# Mutating a nanobody against Clostridium glycine cleavage system H protein

The target was the glycine cleavage system H protein from Clostridium.

Target sequence: MLVLENLLYTKNHEWIRVEEDKAYIGVTDCAQKLLGDIVFVDLPSEDDEFSKGEAFSTIESVKAAEDIFMPASGNVLQVNEELTDNPILVNENAYDAWMICVELSNKDDLKDLLKAEEYEELCKDLCKEGE

Starting nanobody, numbered sequentially along the chain: EVQLVESGGGLVEAGGSLRLSCVASGLKFSYLAVAWFRQVPGQEREFVSHINLDDDSIYYADSVKGRFTISRDNAKNAMYLQMNELKPDDTAVYYCAAVAFQQNRFDIAEKYDFWGQGTQVTVSS

This is the structural model for those sequences.
């Protein structure tokens, strides 16, 4: 599995990339391996507001549908409509396949998120390299 | 490669207690959402209890709340179900289940990927 150093992570296999007062959110490489081939991504609308821990999306694969949760509270600025047209992009490069861009409501929400080393330890048994 | 093995079932009189165990290998329970389900022959699996992935919040079916206690022992990679004040209606095969994703619909059996073979609990009147 691939884990990037410049991101923060949740136990539910979400990543967040913080860029000043904005952030991009998606699912990890480990998540796409666990889910299998992605066939549908249900994205929210611009201006929707979500609290940390609230489900903002559902991703469906050939074998399962899973809710995707907000790593931090925020207001949706943009959705990645390419994922609606071409969901397999999540499998092809999960870290390029951001799902939403948000304006963060409370940066304190980031304090308990996992850093790359902590997340890698969590997922290494679930998503072994080369599997 | 992943295995969940239940134990601790048996025959008990109404009002009695049992403690079920589920031991995992190949994955750590501390990184999974975990649950107990039960099944009476000819019926679908019924939700019993769940431990949330993110914050370890615990949920119970209304029918067992106050009588059953779910717990987890990370050092032994085990999950437990303490069942007190047992009733004949609690008679079922009890299953340990797990999944790698947080579940808003934690009471739906189809959401869980890993299952044990089950252990029989029989409560006599």
């Amino acid at each position: 599995m691939l884990v990037l150093e410049n991101l923060l992570y949740t136990k539910n296999h979400e990543w967040i990339r913080v860029e000043e007062d904005k952030a991009y959110i998606g699912v990890t490489d480990c998540a796409q391996k666990l889910l299998g081939d992605i066939v549908f991504v249900d994205l929210p609308s611009e201006d929707d507001e979500f609290s940390k821990g609230e489900a903002f999306s559902t991703i469906e694969s050939v074998k399962a549908a899973e809710d995707i949760f907000m790593p931090a509270s925020g207001n949706v600025l943009q959705v990645n409509e390419e994922l609606t047209d071409n969901p397999i992009l999540v499998n092809e490069n999960a870290y390029d396949a951001w799902m939403i861009c948000v304006e963060l409501s409370n940066k304190d929400d980031l304090k308990d998120l996992l850093k790359a080393e902590e997340y890698e330890e969590l997922c290494k048994d679930l998503c072994k390299e080369g599997e | 490669e992943v295995q969940l093995v239940e134990s601790g079932g048996g025959l008990v009189e109404a009002g009695g207690s049992l403690r079920l165990s589920c031991v995992a290998s190949g994955l750590k329970f501390s990184y999974l959402a975990v649950a107990w389900f039960r099944q009476v022959p000819g019926q679908e699996r019924e939700f019993v209890s769940h431990i949330n992935l993110d914050d370890d919040s615990i949920y119970y079916a209304d029918s067992v709340k106050g009588r059953f206690t779910i717990s987890r022992d990370n050092a032994k990679n085990a999950m437990y179900l303490q069942m007190n004040e047992l009733k004949p209606d609690d008679t079922a095969v009890y299953y340990c289940a797990a999944v790698a994703f947080q579940q808003n619909r934690f009471d739906i059996a189809e959401k869980y990927d890993f299952w044990g073979q089950g252990t029989q609990v029989t409560v006599s009147s």

All structures and effects below came from comparing computed models, and none was measured.

## Trial 1

The first mutations were D to L at position 54 (CDR2) and A to W at position 100 (CDR3). Benchmarked against the starting design, this variant ranked higher for predicted binding and became the parent.

D54 had made no steady contact, whereas leucine packed against target N12 and F69. A100 had touched target L126 and formed a backbone hydrogen bond to target H13. Tryptophan lost that bond but reached both L34 and L126, helical leucines that suit a broad hydrophobic ring. Extra nonpolar contact plausibly helped, though neither mutation could be credited separately.

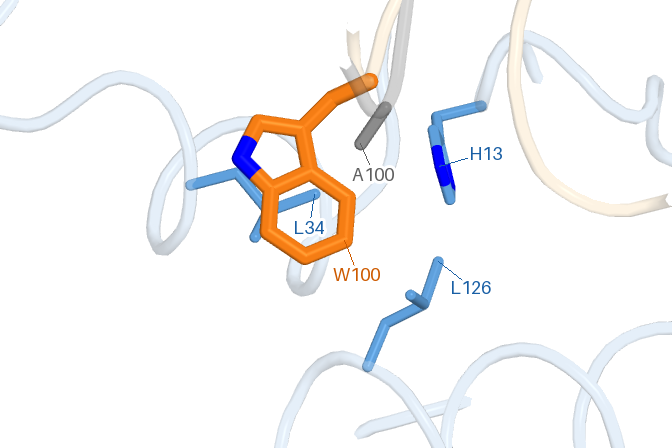
A to W at position 100 near target H13, L34 and L126, with the old side chain gray, the new one orange and target residues blue. In every panel, a dashed line is a polar contact in that particular model; the text follows the consensus of the predictions, so the two can differ.

## Trial 2

This trial paired A to S at position 33 (CDR1) with K to R at position 111 (CDR3). If I had to sum up the prediction, it would be "much worse", and the parent stayed.

Neither residue at position 33 made steady target contact. K111 had only grazed target A65, while arginine hydrogen-bonded to its backbone. Elsewhere, binder Y31 lost target D125, and binder N104 traded its backbone hydrogen bond to target D67 for a side-chain one. These modest shifts did not explain so large a drop.

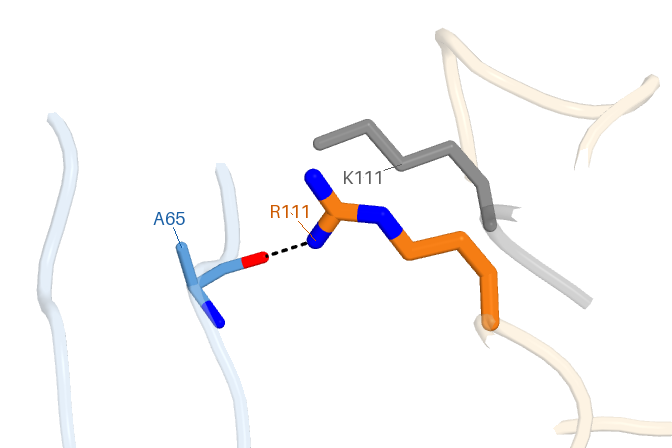
K to R at position 111, beside target A65.

## Trial 3

Next came S to Y at position 30 (CDR1) and F to N at position 101 (CDR3). In comparison to the parent, this binder showed a loss of predicted affinity and was dropped.

S30 had scarcely reached target K11, while tyrosine packed against it and added a backbone hydrogen bond. F101 had nestled among target H13, A31, L34, L35 and E66, but asparagine offered only a hydrogen bond to E66. Binder W100 picked up H13 and L35. I suspected that a small amide filled this largely nonpolar patch poorly, although the pairing left the cause open.

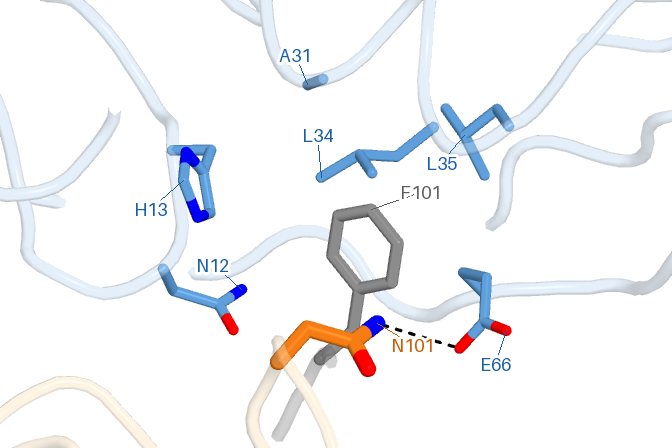
F to N at position 101, among target N12, H13, A31, L34, L35 and E66.

## Trial 4

Here the mutations were K to L at position 28 (CDR1) and Q to D at position 102 (CDR3). Where both were made, predicted affinity fell steeply, so neither was kept.

K28 had only brushed target D125. Q102 had formed a backbone hydrogen bond to target N12 and rested against target F69. The variant could not be placed reliably, leaving no new contacts to interpret. Removing a positive charge and adding a negative one may have suited this acidic target badly.

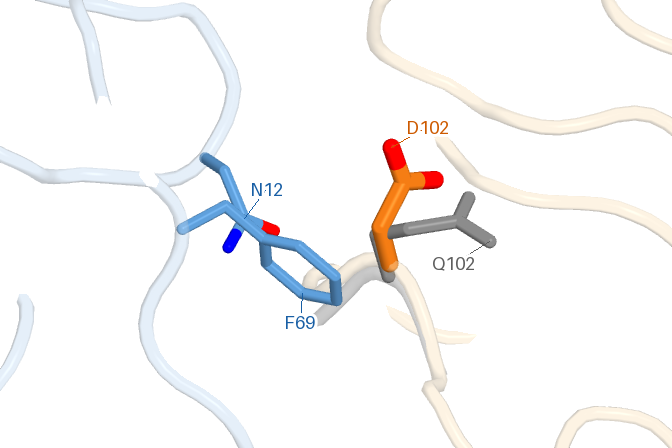
Q to D at position 102, with target N12 and F69.

## Trial 5

Q to Y at position 102 was tried alone. After this mutation, the binder was predicted to hold the target far more loosely than the parent did, and it was discarded.

Tyrosine might have seemed a natural partner for target F69, but the model found no trustworthy arrangement for the complex. Possibly the site beside target N12 and F69 depended on glutamine's slim shape and polar tip.

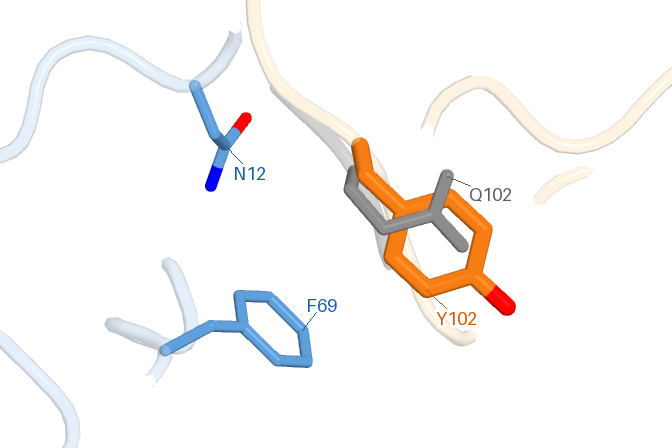
Q to Y at position 102, with target N12 and F69.

## Trial 6

The mutation was L to Y at position 53, in CDR2. Benchmarked against the parent, the variant ranked far lower for predicted binding and was not kept.

L53 had packed against K11 in a target loop, where leucine could lie along lysine's hydrocarbon stem. With tyrosine, the binding geometry was too uncertain to read. A poorer fit for the long, rigid ring was one possible reason.

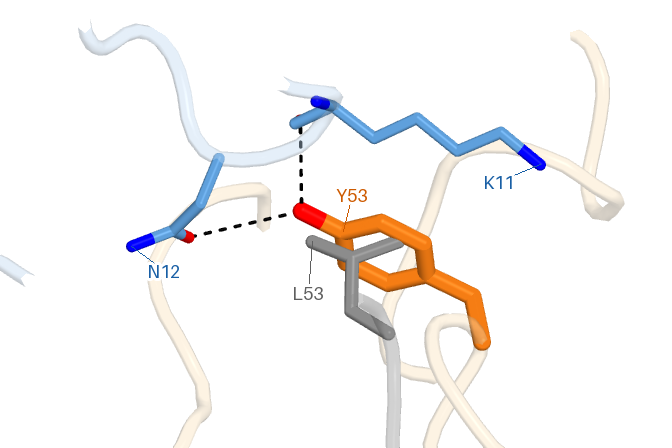
L to Y at position 53, near target K11 and N12.

## Trial 7

This trial combined V to Y at position 99 with F to Y at position 106, both in CDR3. If I had to sum up the prediction in a word, it would be "better", and this variant became the parent.

V99 had lacked any steady contact. Tyrosine packed against E66 on a target strand and hydrogen-bonded to it, a sensible pairing of hydroxyl and carboxylate. Position 106 made no lasting contact before or after. That made Y99 the likelier contributor, but it was never tested alone.

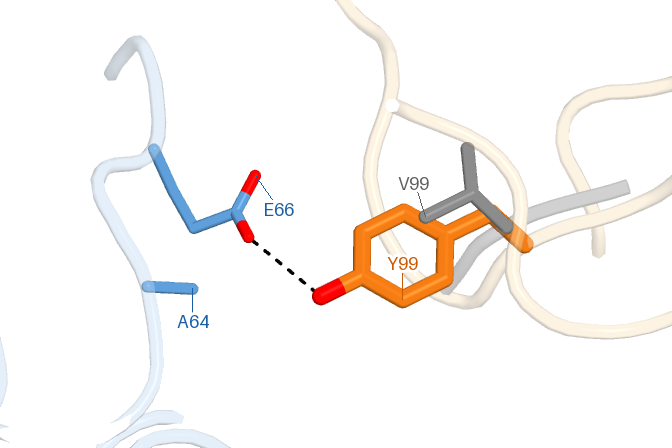
V to Y at position 99, near target A64 and E66.

## Trial 8

Next was Q to T at position 103, in CDR3. In comparison to the parent, this binder showed a large loss of predicted affinity, so glutamine stayed.

Q103 had hydrogen-bonded to target E66, whereas threonine, probably too short, made no steady contact. Binder N104 also lost its backbone bond and packing with target D67. Binder K111 gained a salt bridge to E66 and a hydrogen bond to the target A65 backbone, but these evidently did not compensate.

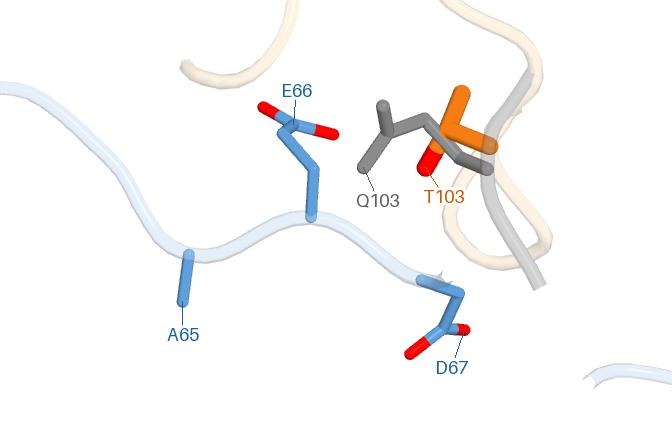
Q to T at position 103, with target A65, E66 and D67.

## Trial 9

F to Q at position 101 was the only mutation here. Where it was made, predicted affinity slipped, and the parent was retained.

Glutamine gave up phenylalanine's contacts with target H13, A31, L34, L35 and E66, touching only target N12. Binder W100 took over H13, A31 and L35, much as in trial 3. This isolated change suggested that the patch preferred phenylalanine to a polar amide, even with a neighbor covering part of it.

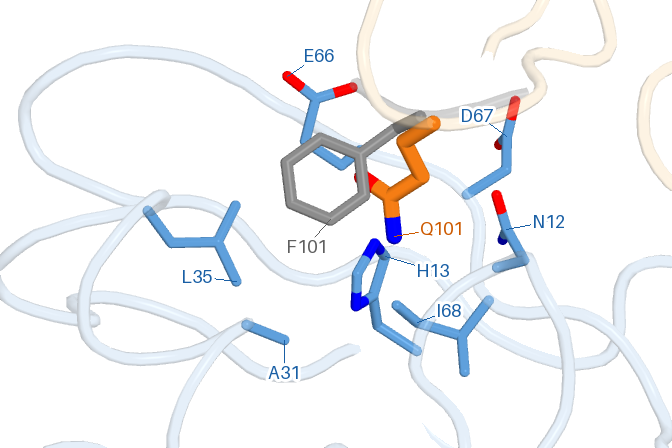
F to Q at position 101, with target residues including N12, H13, A31, L35 and E66.

## Trial 10

The mutation was N to H at position 104, in CDR3. After it, the binder was predicted to hold on more loosely than the parent did, so it was set aside.

Both residues packed against target D67 and formed a backbone hydrogen bond with it. The contacts therefore did not explain the decline, though the smaller asparagine may have fitted this strand more comfortably.

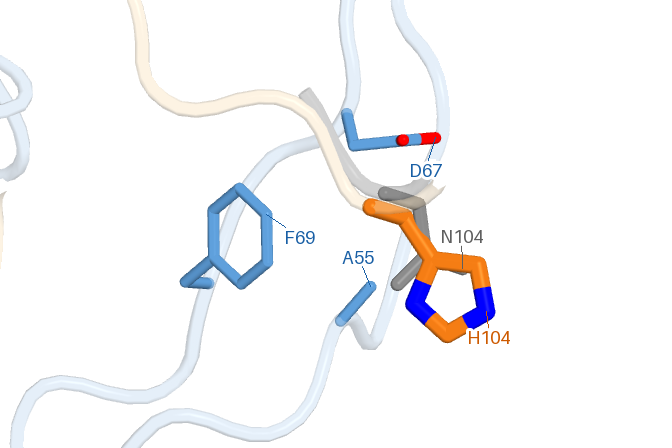
N to H at position 104, near target A55, D67 and F69.

## Trial 11

This trial tested Y to R at position 31, in CDR1. Benchmarked against the parent, the variant ranked lower for predicted binding and was dropped.

Y31 had lain against L122 and D125 on a target helix. Arginine kept the L122 packing and hydrogen-bonded to that residue's backbone, but lost D125. It formed no salt bridge despite the acidic surroundings, and tyrosine's ring perhaps matched this surface better.

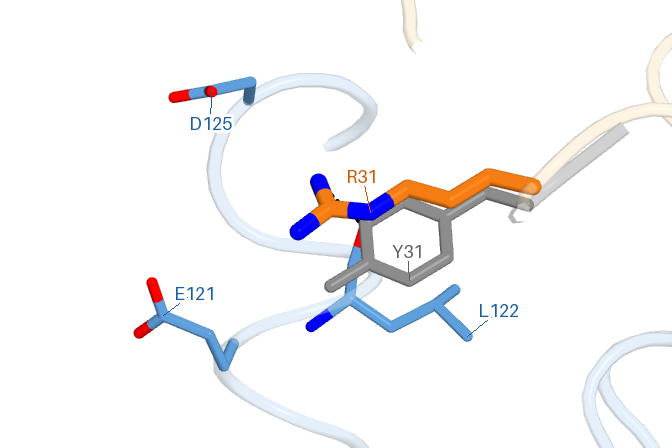
Y to R at position 31, beside target E121, L122 and D125.

## Trial 12

Y to W at position 31 came together with L to Q at position 53. Summed up briefly, the prediction was "much worse", and neither mutation was carried forward.

Tryptophan touched target K11 and L122, where tyrosine had touched L122 and D125. Glutamine replaced leucine's packing on target K11 and N12 with a hydrogen bond to N12. Binder N104 also lost its backbone bond to target D67, gaining a side-chain one. Either mutation could have been responsible, or both.

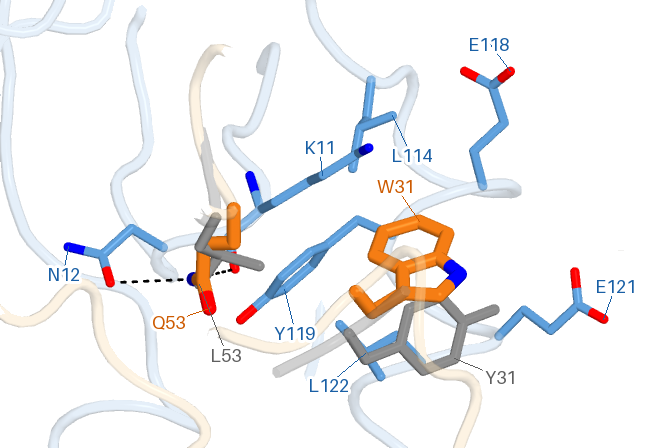
Y to W at position 31 and L to Q at position 53, with target residues including K11, N12, E121 and L122.

## Trial 13

Next came L to Y at position 27, in CDR1. In comparison to the parent, this binder showed a gain in predicted affinity and became the new parent.

L27 had packed against target D125 and L126. Tyrosine gave up D125, kept L126 and added a hydrogen bond to the target L122 backbone. It probably suited this helix because it combined a nonpolar ring with a hydroxyl able to reach the main chain.

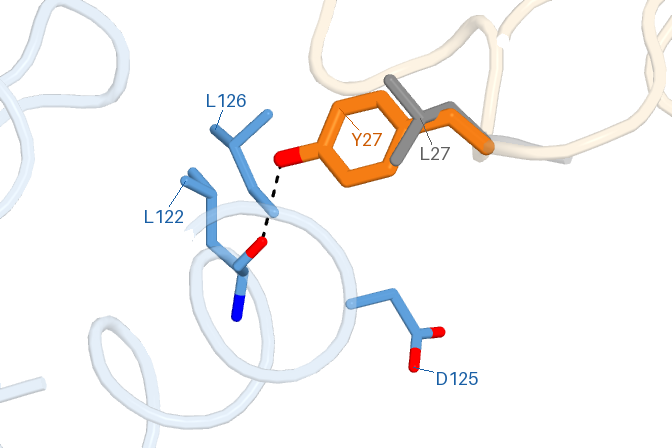
L to Y at position 27, beside target L122, D125 and L126.

## Trial 14

Q to L at position 102 was made alone. With this mutation, predicted affinity dropped sharply, and the parent stayed.

Leucine preserved both the backbone hydrogen bond to target N12 and the packing against target F69. However, neighboring binder Q103 lost its hydrogen bond to target E66, while binder K111 gained one to the target A65 backbone. The cost may have come from a shift in the surrounding loop.

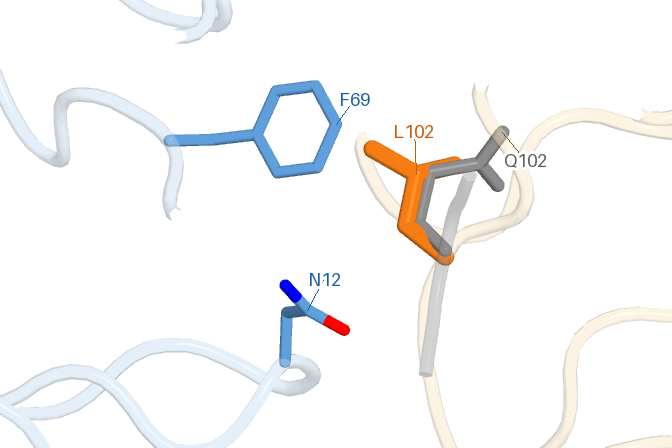
Q to L at position 102, with target N12 and F69.

## Trial 15

The mutation was L to M at position 53. Afterward, the binder was predicted to grip the target more loosely than the parent did, so leucine remained.

Leucine had packed against target K11 and N12, while methionine retained only K11. Together with the tyrosine and glutamine variants, this suggested a preference for leucine's compact, branched shape over hydrophobicity alone.

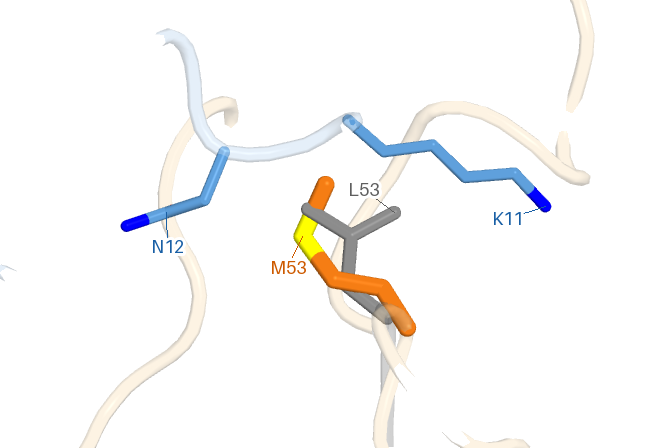
L to M at position 53, near target K11 and N12.

## Trial 16

This trial combined W to V at position 100 with Q to I at position 102. Benchmarked against the parent, the variant ranked far lower for predicted binding and was discarded.

Valine still touched target L34 and L126. Isoleucine kept glutamine's contacts with target N12 and F69 and added packing against N12. Meanwhile, binder L53 lost N12, and binder L54 lost both N12 and F69. A branched residue at 102 may have displaced CDR2, but valine's smaller surface could also have mattered.

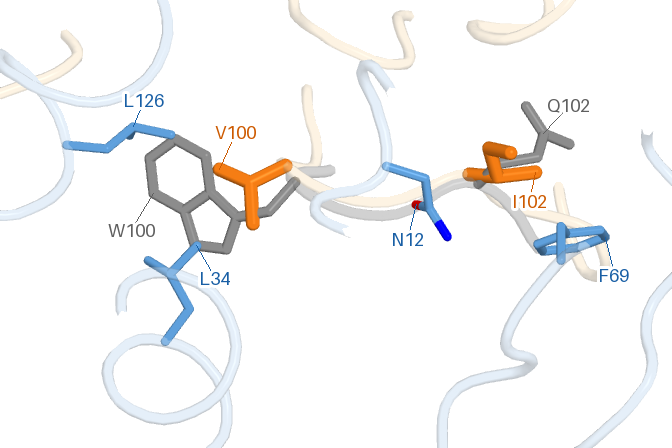
W to V at position 100 and Q to I at position 102, with target N12, L34, F69 and L126.

## Trial 17

Y to F at position 27 was paired with F to M at position 101. If I had to sum up this prediction, it would be "far worse", and the parent was kept.

F27 packed against target L122, D125 and L126 but, lacking a hydroxyl, lost the hydrogen bond to the L122 backbone. M101 touched target N12 and E66, abandoning H13, A31, L34 and L35. Binder W100 again picked up H13 and L35. Both mutations removed plausible anchors, and their effects could not be separated.

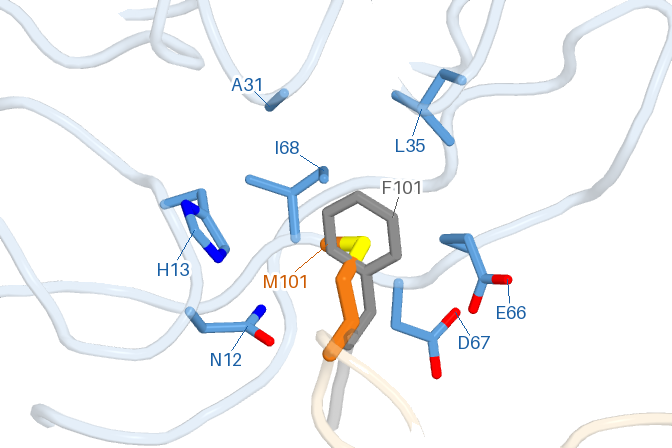
F to M at position 101, with target residues including N12, H13, A31, L35 and E66.

## Trial 18

The mutation was Q to H at position 102. In comparison to the parent, this binder showed a large loss of predicted affinity and was not kept.

Histidine retained the backbone bond to target N12 and the packing against target F69. Around it, binder L53 lost N12, Q103 lost its bond to target E66, and N104 lost its backbone bond to target D67 while gaining contact with F69. As with leucine and isoleucine, local contacts survived while neighboring ones broke, suggesting that glutamine helped keep the interface aligned.

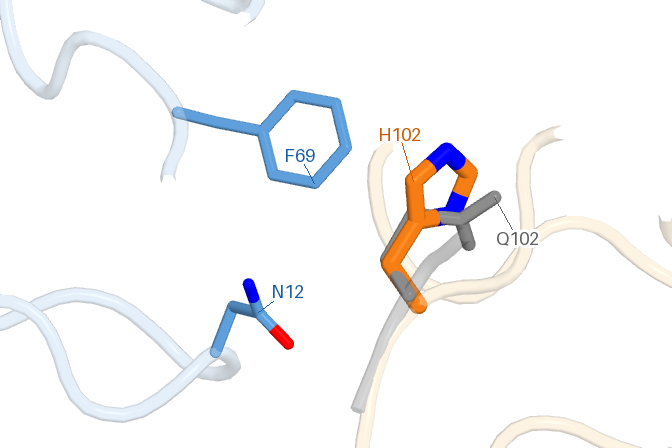
Q to H at position 102, with target N12 and F69.

## The best design and what the target wants

The best design came from trial 13. It carried L to Y at position 27, D to L at 54, V to Y at 99, A to W at 100 and F to Y at 106. Its modelled interface was confident, and it ranked far above the starting design for predicted binding.

Final sequence: EVQLVESGGGLVEAGGSLRLSCVASGYKFSYLAVAWFRQVPGQEREFVSHINLLDDSIYYADSVKGRFTISRDNAKNAMYLQMNELKPDDTAVYYCAAYWFQQNRYDIAEKYDFWGQGTQVTVSS

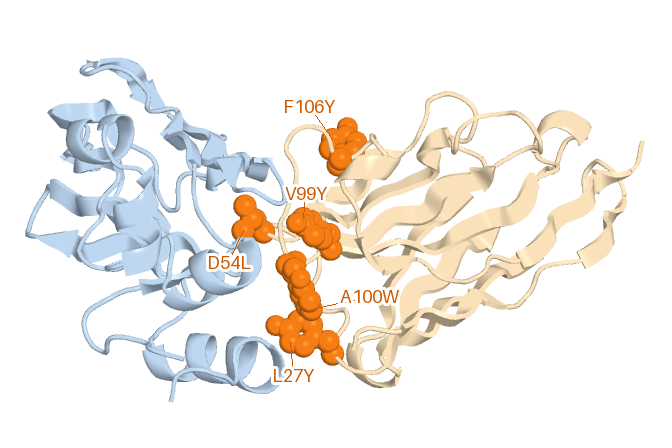
The whole final complex, with the target pale blue, the binder pale orange and side chains that differ from the start as orange spheres.

The predictions favored aromatic side chains against the target's helices: binder F101 in the patch around H13, A31, L34 and L35, W100 across L34 and L126, Y31 against L122, and Y27 touching L126 while bonding to the L122 backbone. In CDR2, they favored leucines, with L53 against target K11 and N12, and L54 against N12 and F69. Along the target's acidic strand, they favored neutral polar groups, with Y99 and Q103 bonding to E66 and N104 lying against D67. The evidence for L54, Y99 and W100 came only from paired mutations.

Above all, the predictions favored keeping Q102, since every variant that replaced it fared far worse. They also argued against shortening Q103, putting a polar amide at 101, or replacing L53, Y31 or N104 with the residues tried. A new hydrogen bond or salt bridge was often not enough when established contacts were lost along the way.